Mutations in a nanobody designed against Caenorhabditis elegans profilin-1

The target is profilin-1, a small actin-binding protein from Caenorhabditis elegans. The site spans helices near its two termini and the adjoining loops.

Target sequence: MSGWNAYIDTMTAAAPSIKRCAIVGAADGSVWARTEADNVFKASEEELKTFVALFNDVTQVPAKGADIEGVHYVVPRTEESLIFGKKENTGFFAVKTKSAVLIAVYEGPNEVAAQVRKAVESMQTYLNNAGY

Starting binder, a 125-residue nanobody: QLQLQESGPGLVKPSETLSLTCTVSGGSVRSPHYVWGWIRQPPGKGLEWIGHIVFIGLARYNPSLENRVTISVDTSKNQFSLKLSSVTAADTAVYYCARAKASTSFRPEELFGYRGQGTLVTVSS

Backbone model:
Amino acid sequence: MSGWNAYIDTMTAAAPSIKRCAIVGAADGSVWARTEADNVFKASEEELKTFVALFNDVTQVPAKGADIEGVHYVVPRTEESLIFGKKENTGFFAVKTKSAVLIAVYEGPNEVAAQVRKAVESMQTYLNNAGY
Amino acid sequence: QLQLQESGPGLVKPSETLSLTCTVSGGSVRSPHYVWGWIRQPPGKGLEWIGHIVFIGLARYNPSLENRVTISVDTSKNQFSLKLSSVTAADTAVYYCARAKASTSFRPEELFGYRGQGTLVTVSS
Repeated sequence: MSGWNAYIDTMTAAAPSIKRCAIVGAADGSVWARTEADNVFKASEEELKTFVALFNDVTQVPAKGADIEGVHYVVPRTEESLIFGKKENTGFFAVKTKSAVLIAVYEGPNEVAAQVRKAVESMQTYLNNAGY
Repeated sequence: QLQLQESGPGLVKPSETLSLTCTVSGGSVRSPHYVWGWIRQPPGKGLEWIGHIVFIGLARYNPSLENRVTISVDTSKNQFSLKLSSVTAADTAVYYCARAKASTSFRPEELFGYRGQGTLVTVSS
């Protein structure tokens, strides 16, 4: 039983612009927690394994883009532990911690994107400080 | 049992900053299961959500107040706080700290159901 669902709950309660999100293992993409029910985060095991591996060589990601939930995103830029993907009026932010990758999918303009980025970075900082 | 207790000045001058603290006892502000919030009730009016914060320090505010409000959490003291800047007489109200269960379907009105005793703050010159 994973206690990680409470982290999804608290992040989304403070950042309702997040449509779907997940916490996955950084080594293998295994799902620790995700949004469920009406907002199911629907990425396959194979897709998540490929996705988290992008953090092993972030220099390649802007040229190739990224896939999550069967959607291909343009990746305008990456940072050491952050990937931003964009497709039309939707996007994602993914951040890496010592042990995990946080993925949050949103819909909306740049101000929504900024709110989502702040939320995932806040959780990234917390998890890193807690040793994850 | 978990208890919420508001503290802070009951009188604030116009244009100054209203500052309140909520002390949590019988539970922890570090809990990932709850949101911690501030609500208020102006004289003769209904309850108004001011904002809320979760244990990682991420806050969300009522859009009508967001440029004047800051909510923060101090896990070492098991407290969370409210600062509302540039107050006017319209900010006179009973202020409550509150909590609600975190969920993906959370709505701010859930904070109305579990709150402290409240503290009257009067804005007057």

Numbering is sequential along each chain. Every structure and binding effect described here is computed rather than measured. The starting design serves as the first running best.

1. The T104R mutant's predicted affinity is about the same as that of the running best. In CDR3, Thr104 rests against target Thr12, whereas arginine reaches target Thr35 and hydrogen-bonds to the backbone of Ile18 and Lys19. The exchange apparently offers no net benefit and is not kept.

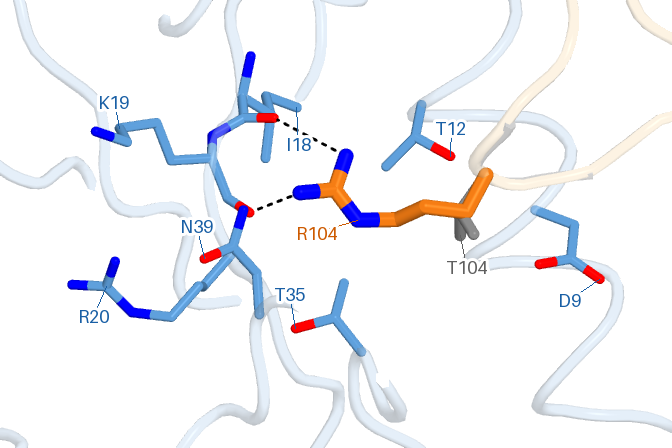
T104R is shown near target Thr12, Ile18, Lys19 and Thr35, with the old side chain gray, the new one orange and target residues blue. Throughout, dashed lines are the polar contacts of just the one model drawn; the discussion ignores those that don't recur across predictions.

2. R30N/V54T/T104R greatly weakens predicted binding. Binder Arg30 has no steady contact, but CDR2 Val54 lies against target Thr10 and Ala14. The mutant cannot be placed reliably. Since T104R alone is neutral, a polar hydroxyl at position 54 is a plausible but unisolated cause.

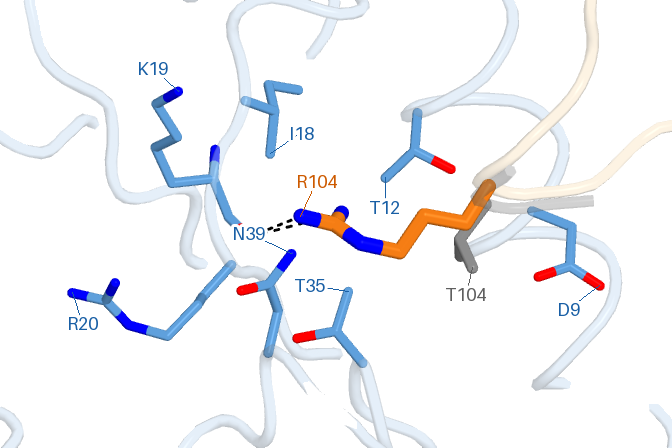
T104R is shown with target Thr12, Ile18, Lys19 and Thr35.

3. The computed effect of S31N/H33S/E109P is unfavorable. Binder positions 31 and 109 make no steady contact, and position 33 only grazes the target. Elsewhere, binder His52 loses its hydrogen bond to the target Ala13 backbone and Val54 leaves target Ala14, suggesting an indirect cost in CDR2.

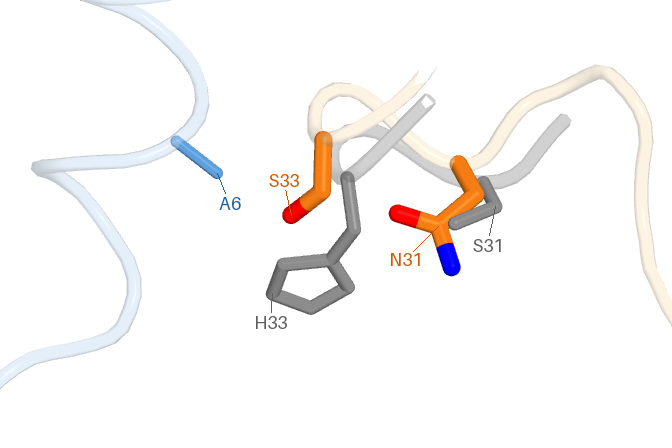
H33S and S31N are shown with target Ala6.

4. The predicted outcome for L58I is probably a loss. In CDR2, isoleucine retains leucine's contacts with target Ala14, Lys118 and Ala119 and adds Ser122, but the binder's His52 hydrogen bond disappears. Branching closer to the backbone may unsettle neighboring residues.

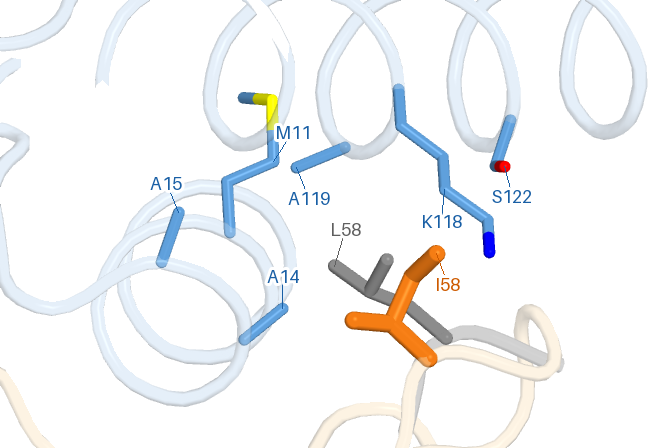
L58I is shown with target Ala14, Lys118, Ala119 and Ser122.

5. V29I/P108G/E109R seems likely to diminish predicted affinity. None of these positions contacts the target steadily, before or after. Binder Phe55 nevertheless leaves target Tyr7 and Thr10, perhaps because the loops change shape.

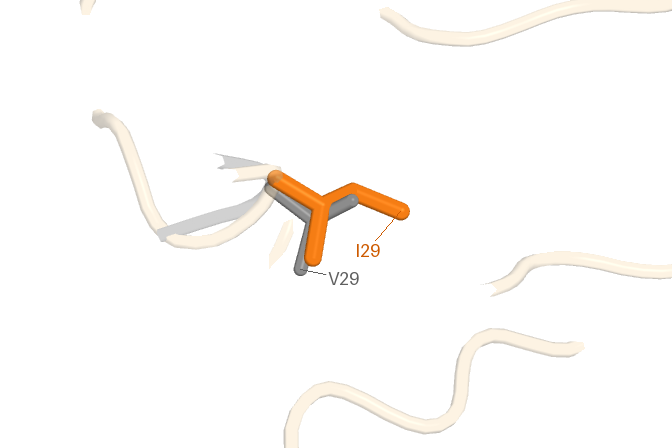
V29I is shown, with no target residue close enough to draw.

6. When K101R is modeled, the complex is stabilized, and this mutant becomes the running best. Both side chains are positively charged, and neither makes steady target contact from this CDR3 position. The contacts do not explain the gain.

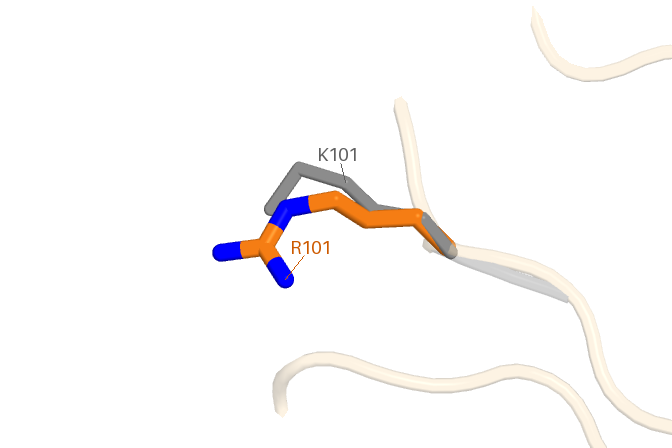
K101R is shown, with no target residue close enough to draw.

7. With Arg101 in place, the T104R mutant's predicted affinity is lower. Where threonine only brushes the surface, arginine meets target Thr12, Thr35 and Glu36 and hydrogen-bonds to the Glu36 backbone. Binder Ala102 loses target Asp9, so the longer reach may cost packing against the helix.

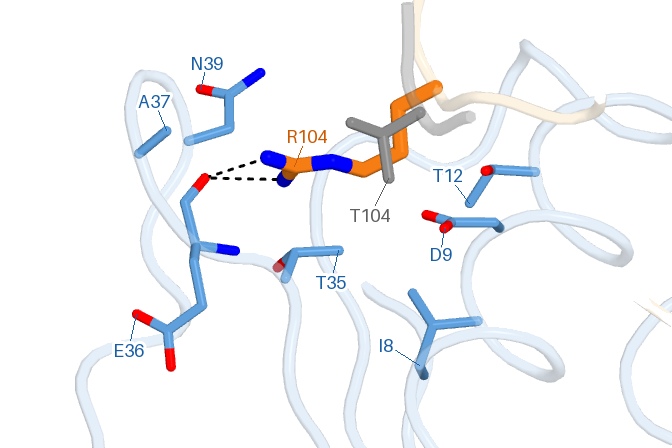
T104R is shown with target Asp9, Thr12, Thr35 and Glu36.

8. H33F/V54T/T104R sharply weakens modeled binding. Phe33 turns a glancing contact into packing against target Ala6, Tyr7 and Thr10, and Arg104 forms a salt bridge with target Asp9. However, Thr54 gives up valine's packing, the binder shifts and its His52 hydrogen bond breaks. The new contacts apparently cannot replace the original CDR2 fit.

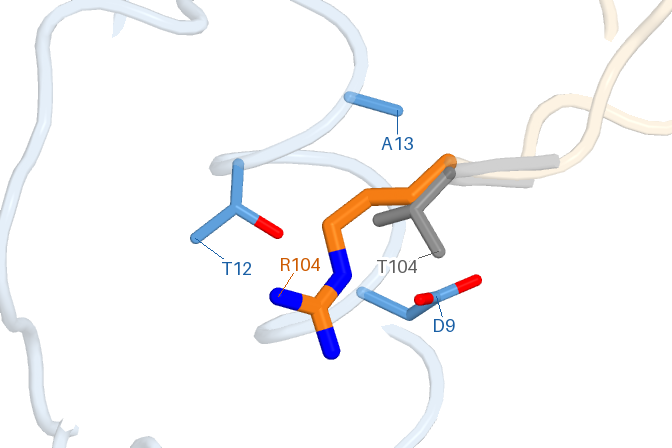
T104R is shown with target Asp9, Thr12 and Ala13, the old binder superimposed on the new pose.

9. The computed effect of S105Y is roughly neutral. Binder Ser105 has no steady partner, while tyrosine hydrogen-bonds to the target Asp38 backbone. Such a peripheral bond may do little more than replace one to water, and the mutation is not kept.

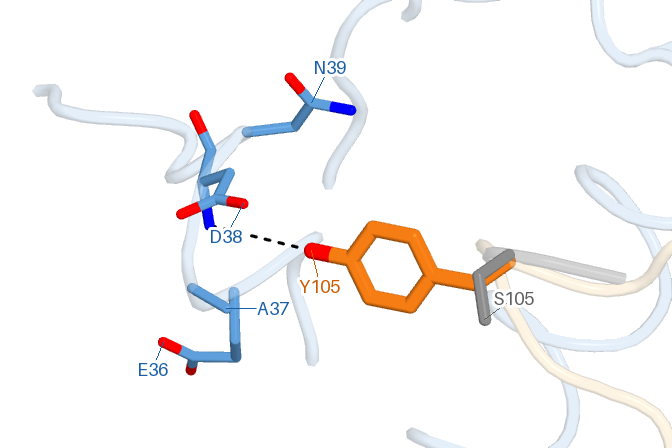
S105Y is shown with target Glu36, Ala37, Asp38 and Asn39.

10. The predicted outcome for P32S is a wash. Pro32 in CDR1 sits against target Ala6, whereas serine only skims Ala6 and Thr10. This contact seems to contribute little, though the running best retains proline.

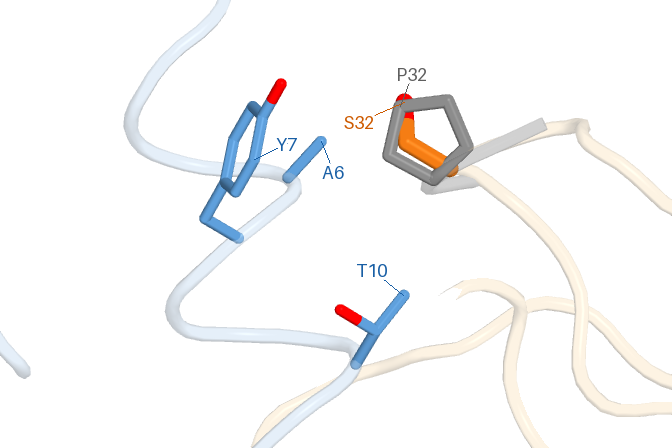
P32S is shown with target Ala6, Tyr7 and Thr10.

11. F106L is expected to diminish affinity greatly. Both side chains contact target Ala13 from CDR3, but binder Ala102 loses target Thr10 while CDR1 gains contacts. A broad aromatic ring may cover the small alanine, or support the loop, in a way leucine cannot.

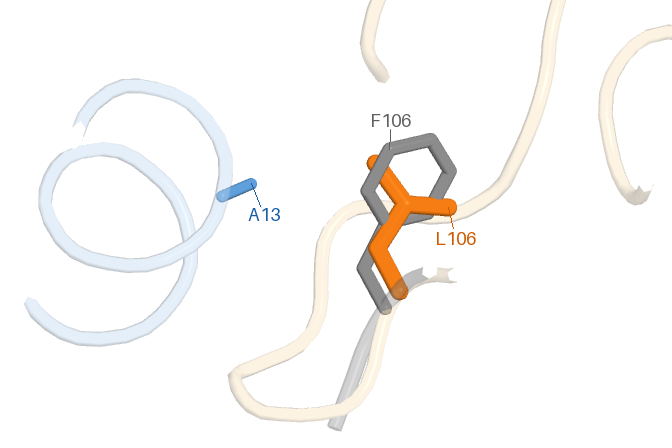
F106L is shown with target Ala13.

12. When P32I/V54T/A102H is modeled, the complex is strongly destabilized and has no dependable arrangement. Beforehand, Pro32 meets target Ala6, Val54 meets target Thr10 and Ala14, and Ala102 meets target Asp9 and Thr10. Polarity at 54 or bulk at 102 could spoil this close fit, but neither is isolated.

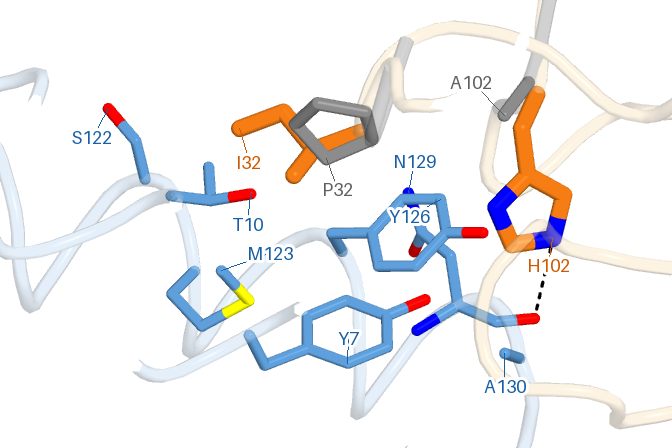
P32I and A102H are shown with target Tyr7, Thr10, Met123 and Tyr126, the old binder superimposed on the new pose.

13. The P32F/R60Y/A102H mutant's predicted affinity is far lower. Aromatic rings replace Pro32, Ala102 and Arg60, the last of which lies against target Ala14 and Pro16. The new contacts are uncertain, although crowding against the target helix is a reasonable inference.

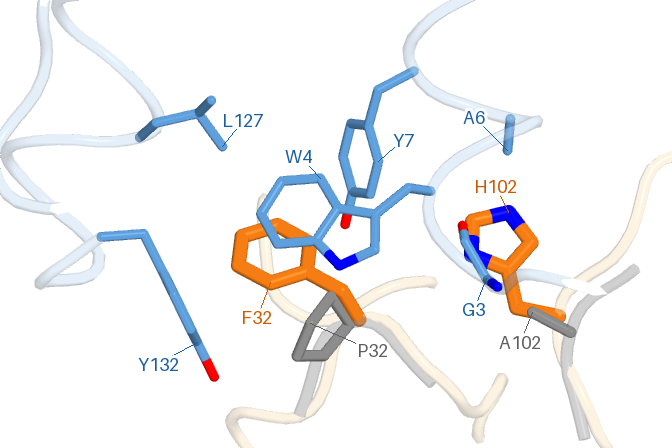
A102H and P32F are shown with target Trp4, Ala6, Tyr7 and Tyr132, the old binder superimposed on the new pose.

14. V54Y severely weakens predicted binding, leaving no trustworthy placement. Valine fits against target Thr10 and Ala14, where there is probably too little room for a tyrosine ring. Together with the mutants containing V54T, this suggests a need for a compact, nonpolar side chain.

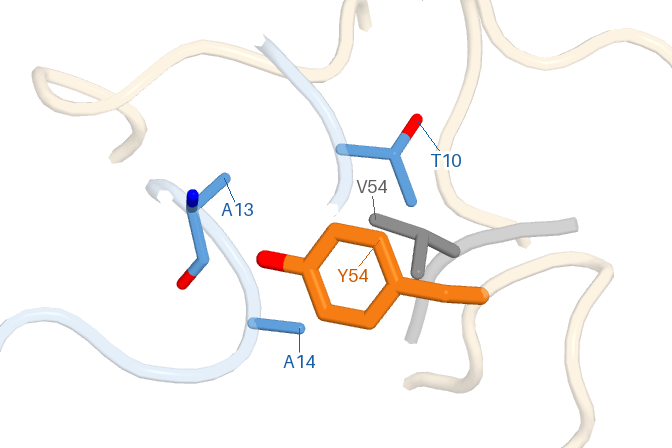
V54Y is shown with target Thr10, Ala13 and Ala14.

15. The computed effect of I56Y/A102S/S103N is favorable, and all three mutations enter the running best. Tyr56 in CDR2 keeps isoleucine's contacts with target Ser122, Met123 and Tyr126, and adds hydrogen bonds to target Thr10 and the Met11 backbone. Contacts at binder positions 102 and 103 are unchanged. Bridging the two helices may help, although the tyrosine is not tested alone.

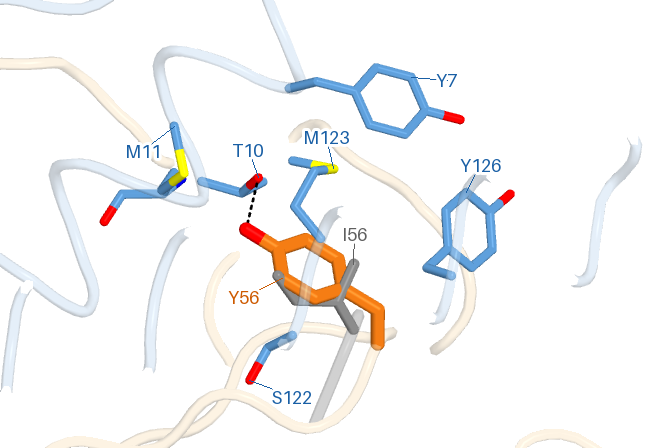
I56Y is shown with target Thr10, Met11, Ser122, Met123 and Tyr126.

16. The predicted outcome for R60N/S102A/N103S is a gain, giving a new running best. Asn60 retains arginine's contacts with target Ala14 and Pro16, while positions 102 and 103 revert without changing partners. Binder Leu58 gains target Met11, but the contacts do not reveal which mutation helps.

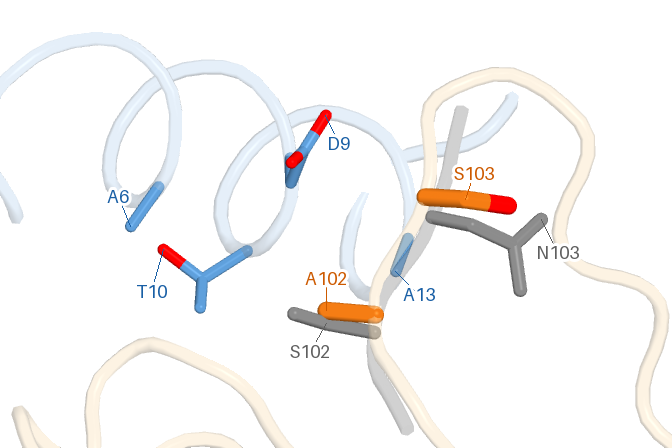
S102A and N103S are shown with target Ala6, Asp9, Thr10 and Ala13.

17. Y56T/S103N/F106Y is expected to diminish affinity greatly, and the mutant finds no reliable position. Threonine is probably too short to bridge the helices as Tyr56 does, and Tyr106 adds a hydroxyl to the ring that meets target Ala13. Either could be costly, whereas binder Asn103 is tolerated in mutant 15.

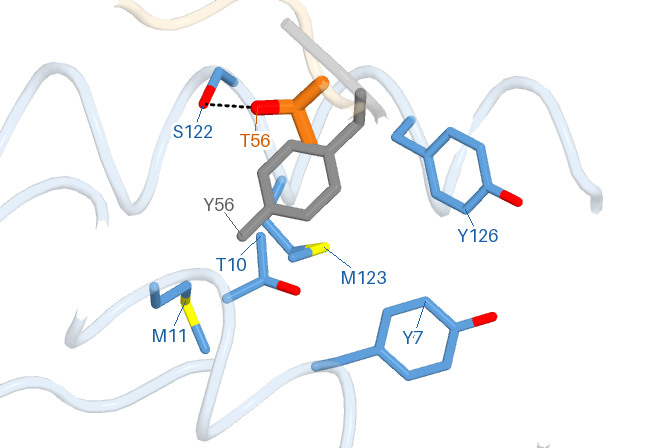
Y56T is shown with target Thr10, Met11, Ser122, Met123 and Tyr126.

18. When L58D/A102Y/S103Y is modeled, the complex is strongly destabilized and its geometry is uncertain. Aspartate introduces a charge where Leu58 packs against target Met11, Ala14, Lys118, Ala119 and Ser122, and tyrosines replace small residues beside target Asp9. Charge burial and crowding are both plausible causes.

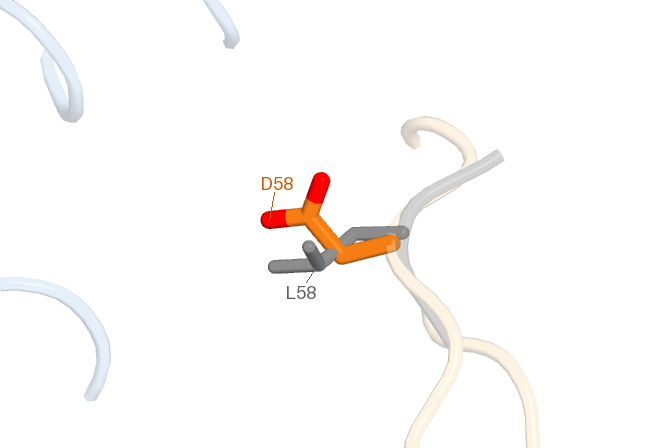
L58D is shown with the old binder superimposed on the new pose and no target residue close enough to draw.

The best design overall is mutant 16, which carries I56Y/R60N/K101R relative to the start. It is predicted to bind far better than the starting design, with a confidently modeled interface.

Final sequence: QLQLQESGPGLVKPSETLSLTCTVSGGSVRSPHYVWGWIRQPPGKGLEWIGHIVFYGLANYNPSLENRVTISVDTSKNQFSLKLSSVTAADTAVYYCARARASTSFRPEELFGYRGQGTLVTVSS

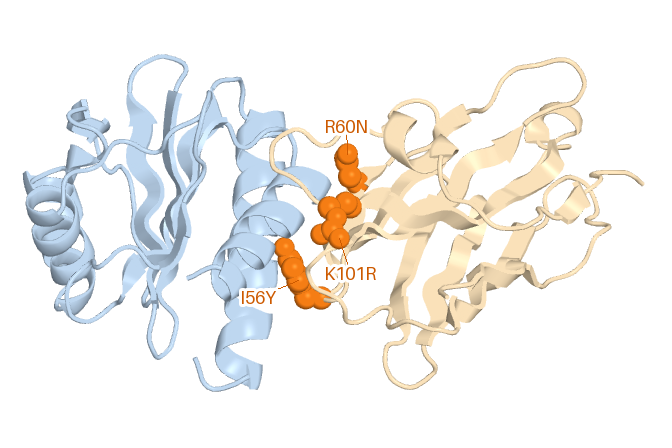
The final complex is shown with the target pale blue, the binder pale orange and side chains that differ from the start as orange spheres.

The predictions favor a binder whose CDR2 spans both target helices. Compact, nonpolar Val54 fits target Thr10 and Ala14, aromatic Phe55 meets target Tyr7 and Tyr126, and Leu58 covers the patch around target Met11 and Ala119. Binder Tyr56 combines ring packing with hydrogen bonding, and His52 bonds to the target Ala13 backbone. In CDR3, the models favor phenylalanine at 106 over target Ala13 and small residues at 102 and 103. They also favor binder Arg101, for no evident contact reason, and accommodate Asn60.

The predictions argue against tyrosine at 54, leucine at 106 and probably isoleucine at 58. Less directly, the combined mutants argue against polarity at 54, negative charge at 58 and bulk at 102. Extra peripheral hydrogen bonds from positions 104 and 105 bring no predicted gain, so preserving the close fit against the helices appears to matter more than extending the interface.